The starting design was a 68-residue minibinder with four helices, set against a largely helical site on a GIY-YIG nuclease family protein from Cyanophyceae. All structures and binding outcomes described here came from computation, not from measurement.

Target sequence: MELALVLKSLDLKERSIDLWLYRTQLRRILEHRLYYLEVEGDSETLYKIGVTKRPIEERMLKIKRYLRSHYKSVELKILGTWEHRSNVELYFKHHYQLFNYRLSSLTEYYKFDTEASTVLNDLEQMHLKCLSQVECDILAEDDKPAPVMSQSHCP

Starting design: MFSFADILRIVRNSGDKELQKEFMDMLLTGPSDEIIEDLKSAKSEEELLEKARKAVEEYLEEYLGIKQ

Predicted structure:
């Protein structure tokens, strides 16, 4: 009897963990913006695709600081920003993998020639995350905290 | 009938780490109402996993342009 209650409580916690993890990832997507940047470092032109929940200008300053160890002069141009598309990084990892340009330990840069405008067009045509009814319900309702396991009494 | 939480748990417990990641990316990226309803209609965990794999393959090909 007491063992059965413990097993039921553990099962409920596992279900809550799955919903909590999903909700956490969903909120991350809704809170972040996707950005596409043109990077001119000395005589090279590179492209960066990333996500941030901070103002893009603050993110760009941090990017410039990283790039100064590789280039004497760095200029950044915003090609676009989009709400609710932070998962699109997987798309670029798979679809544009051949254009990935490794800059020492920095692996999120791309070297495009004619493809830069194609990439921009693709990004402009992608849809915003559209919430399902289940997702709306999950966002409106916190996962139940750990069930009361008779916490005033733990056999 | 499976709940949404059941679906997430079954996919996580499948032992297929690539499926786990791709399934979550699929749900979080686009509209998922039809996918969720189809998965809820599965009559066994094996059928649910088969449906989930098929949905992920379609998502990777059609939405991300990844060849299978």
């Amino acid at each position: 009897m007491e063992l059965a209650l413990v097993l039921k409580s553990l099962d409920l916690k596992e279900r809550s963990i799955d919903l909590w993890l999903y909700r956490t990832q969903l909120r991350r997507i809704l809170e972040h913006r996707l950005y596409y940047l043109e990077v001119e470092g000395d005589s090279e032109t590179l492209y960066k695709i990333g996500v941030t929940k901070r103002p893009i200008e603050e993110r760009m300053l941090k990017i410039k600081r990283y790039l100064r160890s590789h280039y004497k002069s760095v200029e950044l141009k915003i090609l676009g920003t989009w709400e609710h598309r932070s998962n699109v990084e997987l798309y670029f990892k798979h679809h544009y993998q051949l254009f990935n340009y490794r800059l020492s330990s920095l692996t999120e840069y791309y070297k495009f020639d004619t493809e830069a405008s194609t990439v921009l067009n693709d990004l402009e045509q992608m849809h915003l995350k559209c919430l399902s009814q289940v997702e709306c319900d999950i966002l409106a309702e916190d996962d139940k905290p750990a069930p009361v396991m008779s916490q005033s009494h733990c056999p | 009938m499976f709940s949404f939480a059941d679906i997430l748990r079954i996919v996580r417990n499948s032992g297929d780490k690539e499926l786990q990641k791709e399934f979550m990316d699929m749900l979080l990226t686009g509209p998922s109402d039809e996918i969720i309803e189809d998965l809820k209609s599965a009559k066994s965990e094996e059928e649910l996993l088969e449906k989930a794999r098929k949905a992920v393959e379609e998502y990777l090909e059609e939405y991300l342009g990844i060849k299978q």

Binder helices 1 and 2 lay along the target helix bearing L19 and Y22, with the binder's F4, L8, M24, L27 and L28 gathered around that tyrosine. The loop after helix 2 and the beginning of helix 3 met the target between K129 and V134. Near the binder's C-terminus, L64 and I66 rested on a separate patch formed by target L90, Y91 and H94. Each round was compared with the parent, the best design up to that point.

Round 1 tested L8K in helix 1, and predicted affinity decreased sharply. The leucine had packed against target D18 and Y22, whereas the lysine variant could not be placed reliably on the target. Although lysine might in principle pair with D18, the position appeared to need a nonpolar side chain against the tyrosine ring.

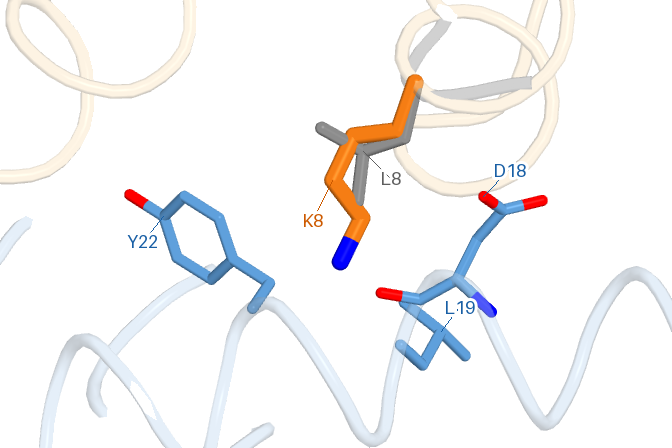
L8K overlaid on the earlier pose near target D18, L19 and Y22, with the old side chain gray, the new one orange and target residues blue. The close-ups each come from a single predicted structure, whose polar contacts are dashed; a bond that most other predictions lack is treated as absent in the text.

In round 2, F4M, also in helix 1, scored far below the parent. The phenylalanine had bridged two parts of the target, touching L19 and Y22 on one helix and V134 and I138 on another. With methionine, the binder's position became uncertain. Since methionine is also hydrophobic, the broad, rigid shape of the ring probably mattered as well.

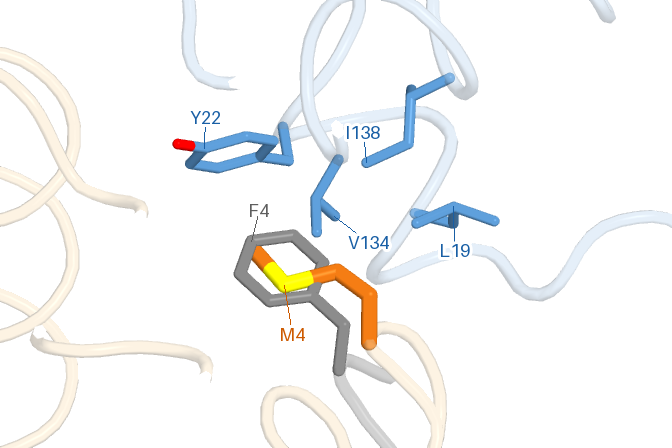
F4M with target L19, Y22, V134 and I138.

Round 3 combined L8Q with I36L and K40A in helix 3, and computed binding fell steeply. No dependable pose remained. In the parent, I36 had rested on target V134, which K40 only grazed. A polar replacement for L8, beside target D18 and Y22, was a plausible cause given round 1, but the edits were not separated.

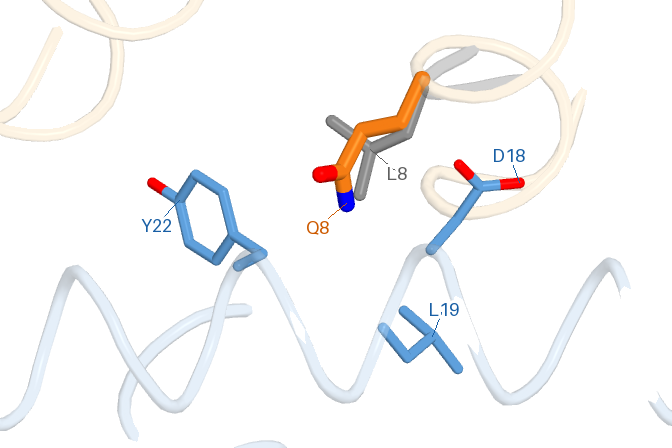
L8Q overlaid on the earlier pose, with target D18, L19 and Y22.

The edit in round 4 was L64F in helix 4, which left predicted affinity about the same. Leucine had packed on target L90 and Y91. Phenylalanine lay against Y91 and H95 and made a backbone hydrogen bond to H95, while binder L60 took up the contact with L90. The patch seemed to accommodate a larger hydrophobic group by rearranging contacts, with no net benefit, and the parent was retained.

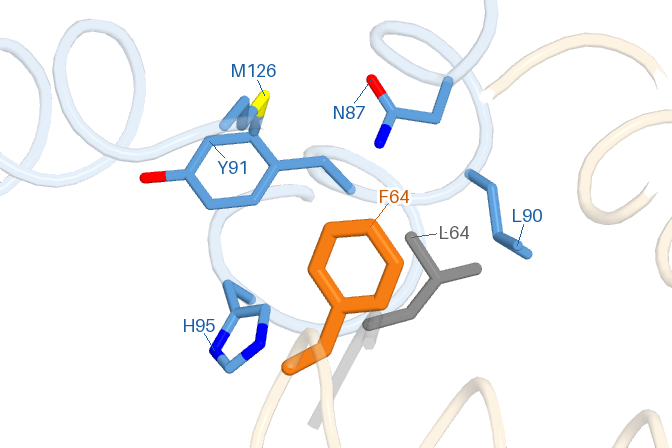
L64F with target N87, L90, Y91, H95 and M126.

Round 5 introduced A5L in helix 1 and D25E and L27F in helix 2, and the modelled interaction became much weaker. A5 had touched target L19, D25 had lain at the fringe of N87 and L90, and L27 had packed on Y22 while its backbone bonded to K129. The variant had no well-defined placement. All three edits enlarged a side chain, so crowding was possible, though it could not be traced to one position.

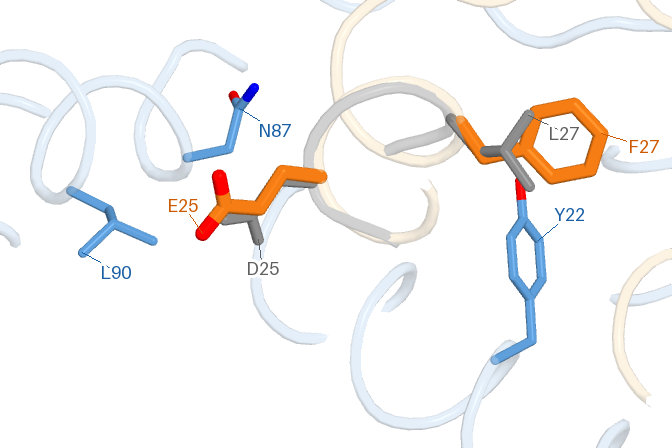
L27F and D25E with target Y22, N87 and L90.

With A5M alone in round 6, the design was predicted to bind more weakly. Methionine kept alanine's contact with target L19 and reached R15 as well, and binder R12 gained packing against D18. These added contacts did not explain the decline. A small residue may simply have let helix 1 sit more comfortably against the target.

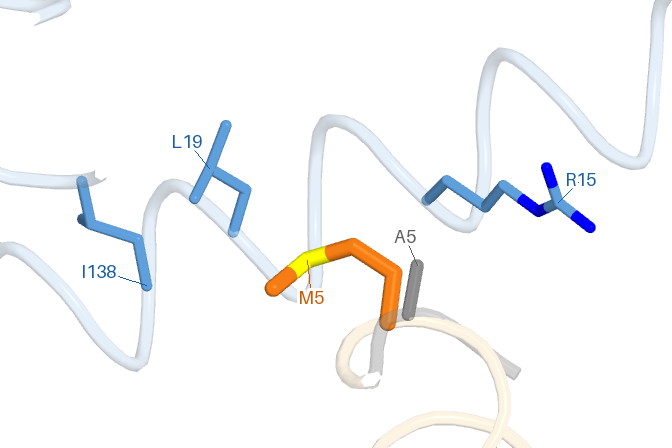
A5M with target R15, L19 and I138.

Round 7 tested F4Q, and predicted affinity decreased greatly. The packing against target L19, Y22, V134 and I138 gave way to an unresolved binding position. Glutamine put a polar amide into a mostly nonpolar pocket and, like methionine, lacked the ring that appeared to fill it.

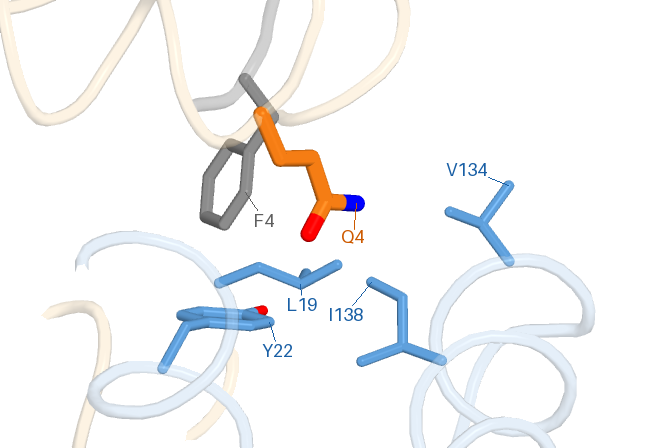
F4Q with target L19, Y22, V134 and I138.

In round 8, E22Y in helix 2 increased predicted affinity. The glutamate had made no consistent contact, whereas the binder's new tyrosine packed on target L90. Elsewhere, binder L8 gained contact with L19, and binder Y63 packed on Y91 and formed a backbone hydrogen bond to H95. Covering a leucine with an aromatic ring likely added hydrophobic contact and helped seat helix 4. This variant became the parent.

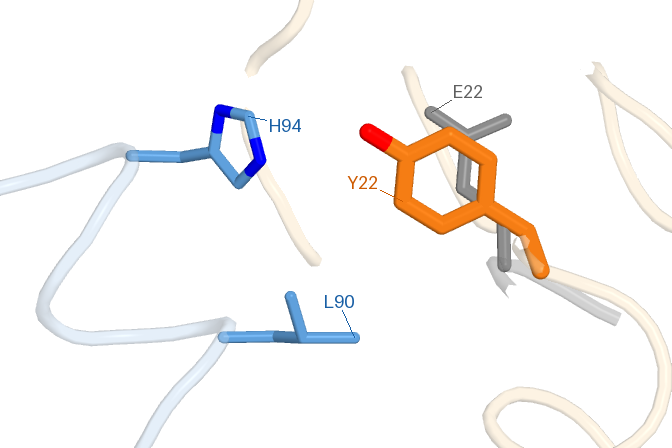
Binder E22Y with target L90 and H94.

Round 9 brought together D6E in helix 1, L28Y in helix 2 and I36L in helix 3, and it scored far below the parent. E6 preserved the salt bridge to target R15, and Y28 touched the same residues as the leucine had: Y22, Q25, L26 and I29. L36, however, lost the packing on V134 and only brushed S132. The binder also lost its L8 contact with L19, its Y63 contact with Y91 and the G30 backbone bond to K129. Such scattered losses suggested a shifted binder, perhaps from the bulkier residue at 28 or the altered branching at 36.

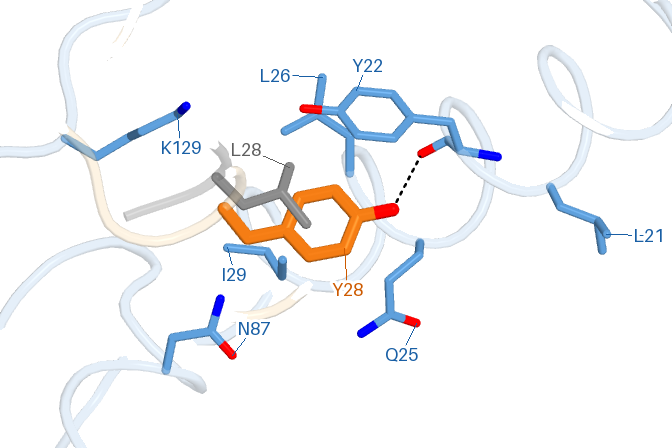
L28Y with target L21, Y22, Q25, L26, I29, N87 and K129.

Round 10 paired D6F with P31D, in the loop after helix 2, and computed binding went down. Phenylalanine packed against target R15 but could not reproduce the aspartate's salt bridge. D31 packed on C130, which the proline had scarcely reached. Either the missing charge pair or the loss of proline's restraint on the loop could have outweighed the new packing.

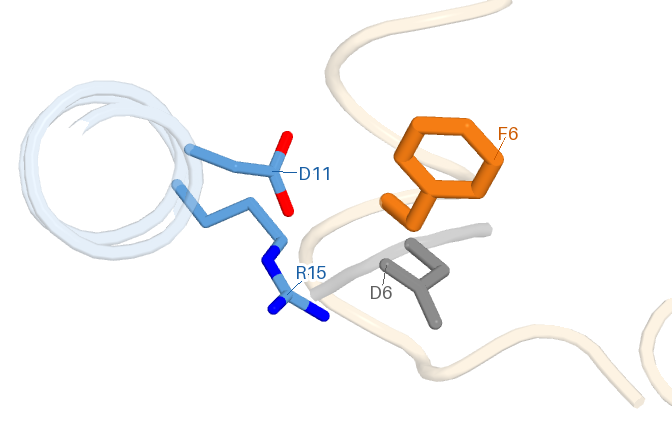
D6F with target D11 and R15.

In round 11, D33E in helix 3 and I66V in the C-terminal tail made the modelled interaction stronger. Both residues kept their predecessors' partners: E33 packed on target S132 and hydrogen-bonded to the backbone of Q133, and V66 rested on H94. Nearby, binder S32 gained a hydrogen bond to K129. The longer acidic side chain may have let the loop settle more favorably, although neither edit was tested alone. Both were carried forward.

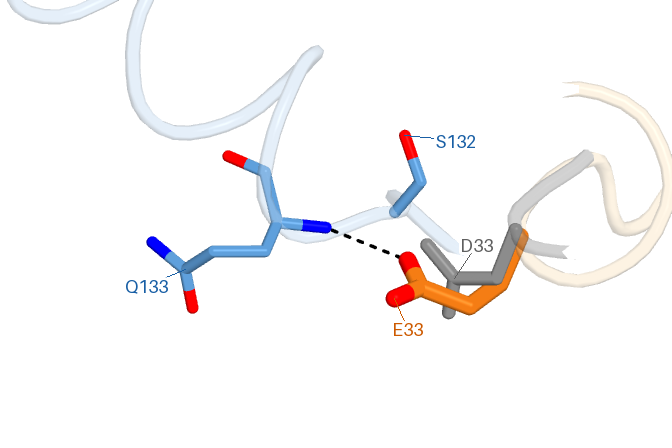
D33E with target S132 and Q133.

Round 12 made the helix 2 edits D25Y and L27Y, and the variant was predicted to bind far more weakly. In the parent, D25 packed on target L90, and L27 lay on Y22 with its backbone bonded to K129. No reliable complex emerged with the two tyrosines. As in round 5, enlarging both positions may have crowded this face of the helix.

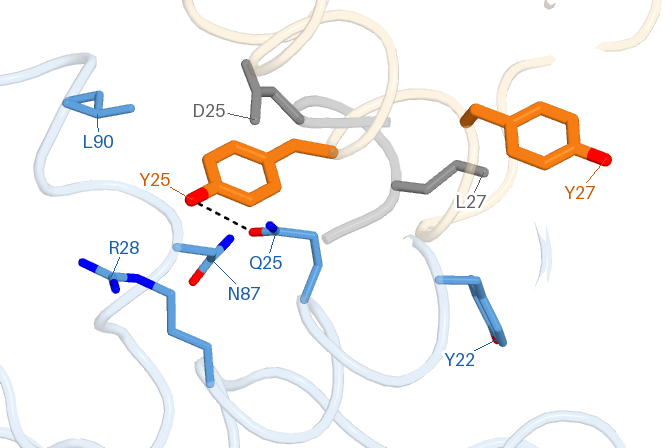
D25Y and L27Y with target Y22, Q25, R28, N87 and L90.

The loop edits G30L and S32N in round 13 left computed binding essentially level. L30 gave up the glycine's backbone hydrogen bond to target K129 and made only glancing contact there. N32 kept the serine's bond to E135 and traded K129 for Y22 and S132, while binder T29 lost its bond to N87. Gains and losses in this polar network apparently balanced, and the parent stood.

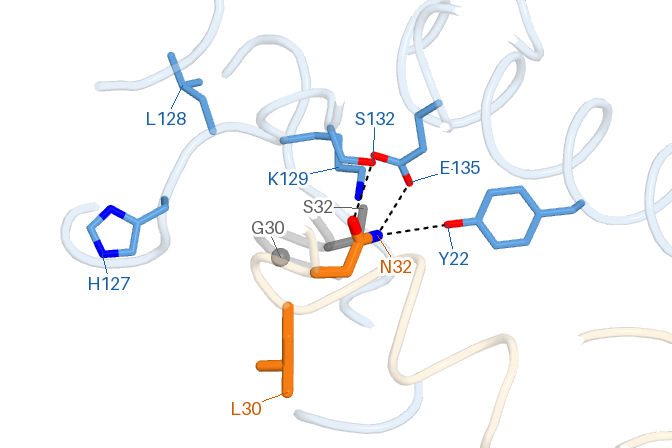
S32N and G30L with target Y22, H127, L128, K129, S132 and E135.

Round 14 tested L27K, L28E and I36L, and predicted affinity dropped markedly. The two leucines had together covered target Y22, Q25, L26 and I29, and I36 had covered V134. The variant found no convincing position on the target. Placing charges in the hydrophobic center of the interface was a likely cause, though I36L may have contributed.

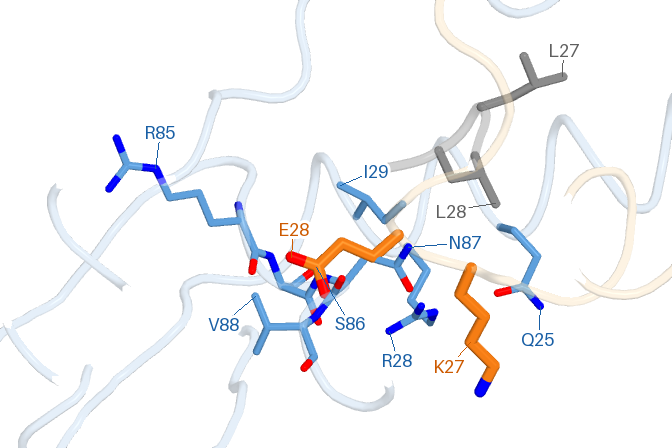
L28E and L27K overlaid on the earlier pose, with target Q25, R28, I29, R85, S86, N87 and V88.

Round 15 combined E57R and L60M in helix 4 with V66I in the tail, and computed binding went up. Positions 57 and 60 had no persistent target contact before or after, and the restored isoleucine packed on target H94 just as valine had. The contacts therefore did not account for the gain, which might have arisen within the binder itself. All three edits passed into the new parent.

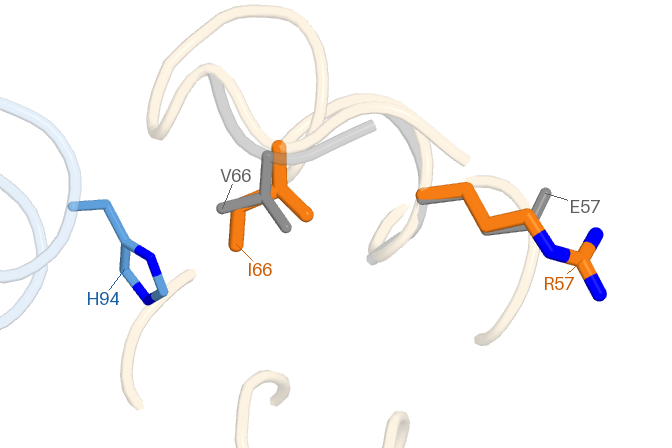
V66I and E57R, with target H94.

In round 16, L64Q weakened the modelled interaction. Glutamine retained leucine's packing on target L90 and H94 and its backbone bond to H95, and it added hydrogen bonds to H94 and the backbone of Y91. Binder I36, meanwhile, lost contact with V134. The new bonds may not have repaid the cost of stripping water from an amide. Together with the neutral result for phenylalanine, this suggested a preference for a hydrophobic residue at 64.

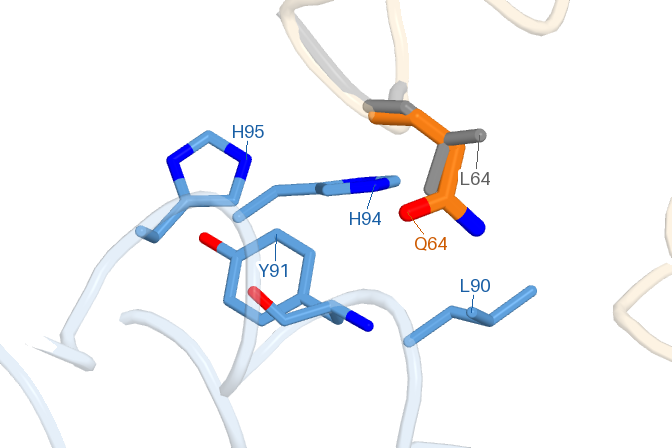
L64Q with target L90, Y91, H94 and H95.

The round 17 variant, carrying F4K, I36M and L64Y, scored far below the parent. The edits replaced F4 in the pocket around target L19 and Y22, I36 against V134, and L64 against L90 and H94, and the pose became indeterminate. The earlier results at position 4 made the lysine a likely contributor, but the effects of the other edits could not be read separately.

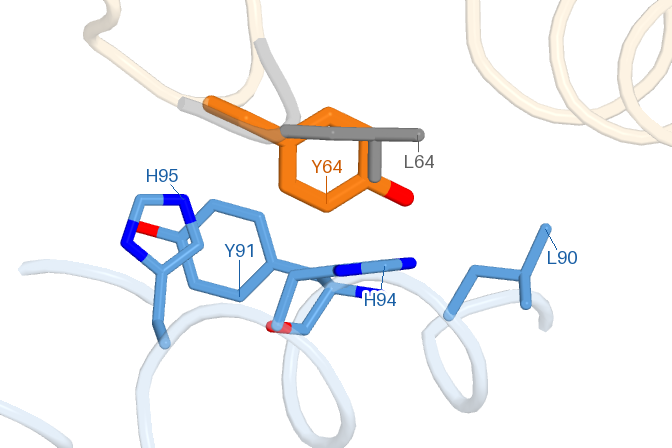
L64Y overlaid on the earlier pose, with target L90, Y91, H94 and H95.

Round 18 tested E33T in helix 3, with no appreciable change in predicted affinity. Threonine still packed on target S132 but lacked the hydrogen bond to the Q133 backbone. Helix 1 also changed partners: binder L8 left Y22 for I17, and R12 exchanged its salt bridge with D18 for packing and a hydrogen bond to the backbone at I17. The Q133 bond thus seemed dispensable, at least alongside this rearrangement. The glutamate was kept.

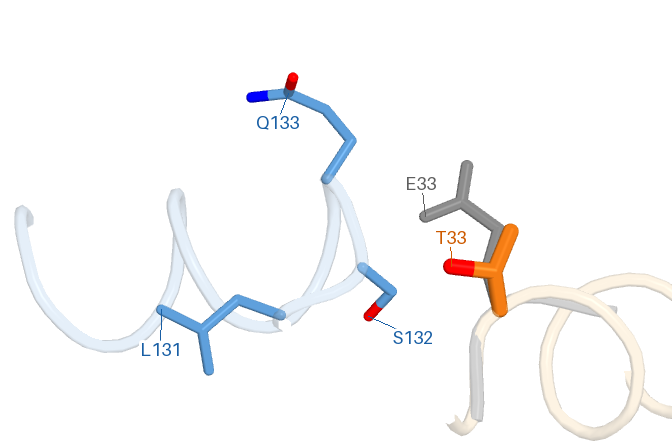
E33T with target L131, S132 and Q133.

In round 19, the binder edits Y22F, D25N and E33D decreased predicted affinity. F22 and N25 both still packed on target L90, but the tyrosine's hydrogen bond to H94 and the aspartate's to N87 were gone. D33 stayed on S132 without bonding to Q133, and binder S32 lost its bond to E135. These conservative edits preserved packing while removing polar contacts, whose combined loss probably explained the result.

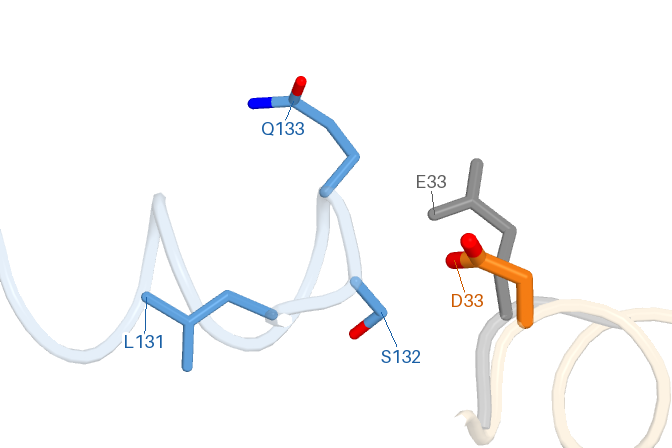
E33D with target L131, S132 and Q133.

The best design overall was the one from round 15, which had a confidently modelled interface and was predicted to bind far more tightly than the starting design. It differed from the start by E22Y, D33E, E57R and L60M, position 66 having returned to isoleucine.

Final design: MFSFADILRIVRNSGDKELQKYFMDMLLTGPSEEIIEDLKSAKSEEELLEKARKAVREYMEEYLGIKQ

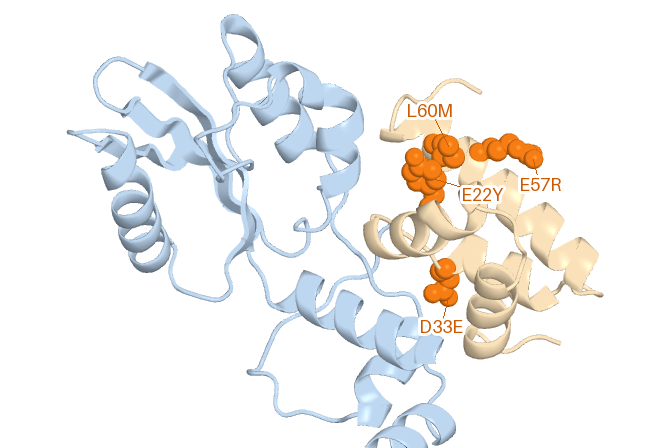
The whole final complex, with the target pale blue, the binder pale orange and the side chains that differ from the start as orange spheres.

The predictions favored a binder with closely fitted hydrophobic side chains around target Y22. The clearest requirements were phenylalanine at binder position 4, spanning target L19, Y22, V134 and I138, and leucine at 8, with alanine preferred to methionine at 5. Leucines at 27 and 28 and isoleucine at 36 completed this surface, though the evidence for them came only from combined edits. On the target patch of L90, Y91, H94 and H95, the predictions favored tyrosine at binder position 22, offering both a ring and a hydroxyl, with leucine or phenylalanine at 64 and a branched hydrophobic residue at 66.

Around these patches, the favored design placed binder D25 and T29 against target N87, a small polar residue at 32 near K129 and E135, and glutamate at 33 beside S132, where threonine served about as well. The predictions argued against polar or charged residues at 4, 8 and 64, and more tentatively against charges or aromatic bulk at 27 and 28. They also gave no reason to pursue extra contacts for their own sake, since added packing at 5 and added hydrogen bonds at 64 both came with weaker computed binding.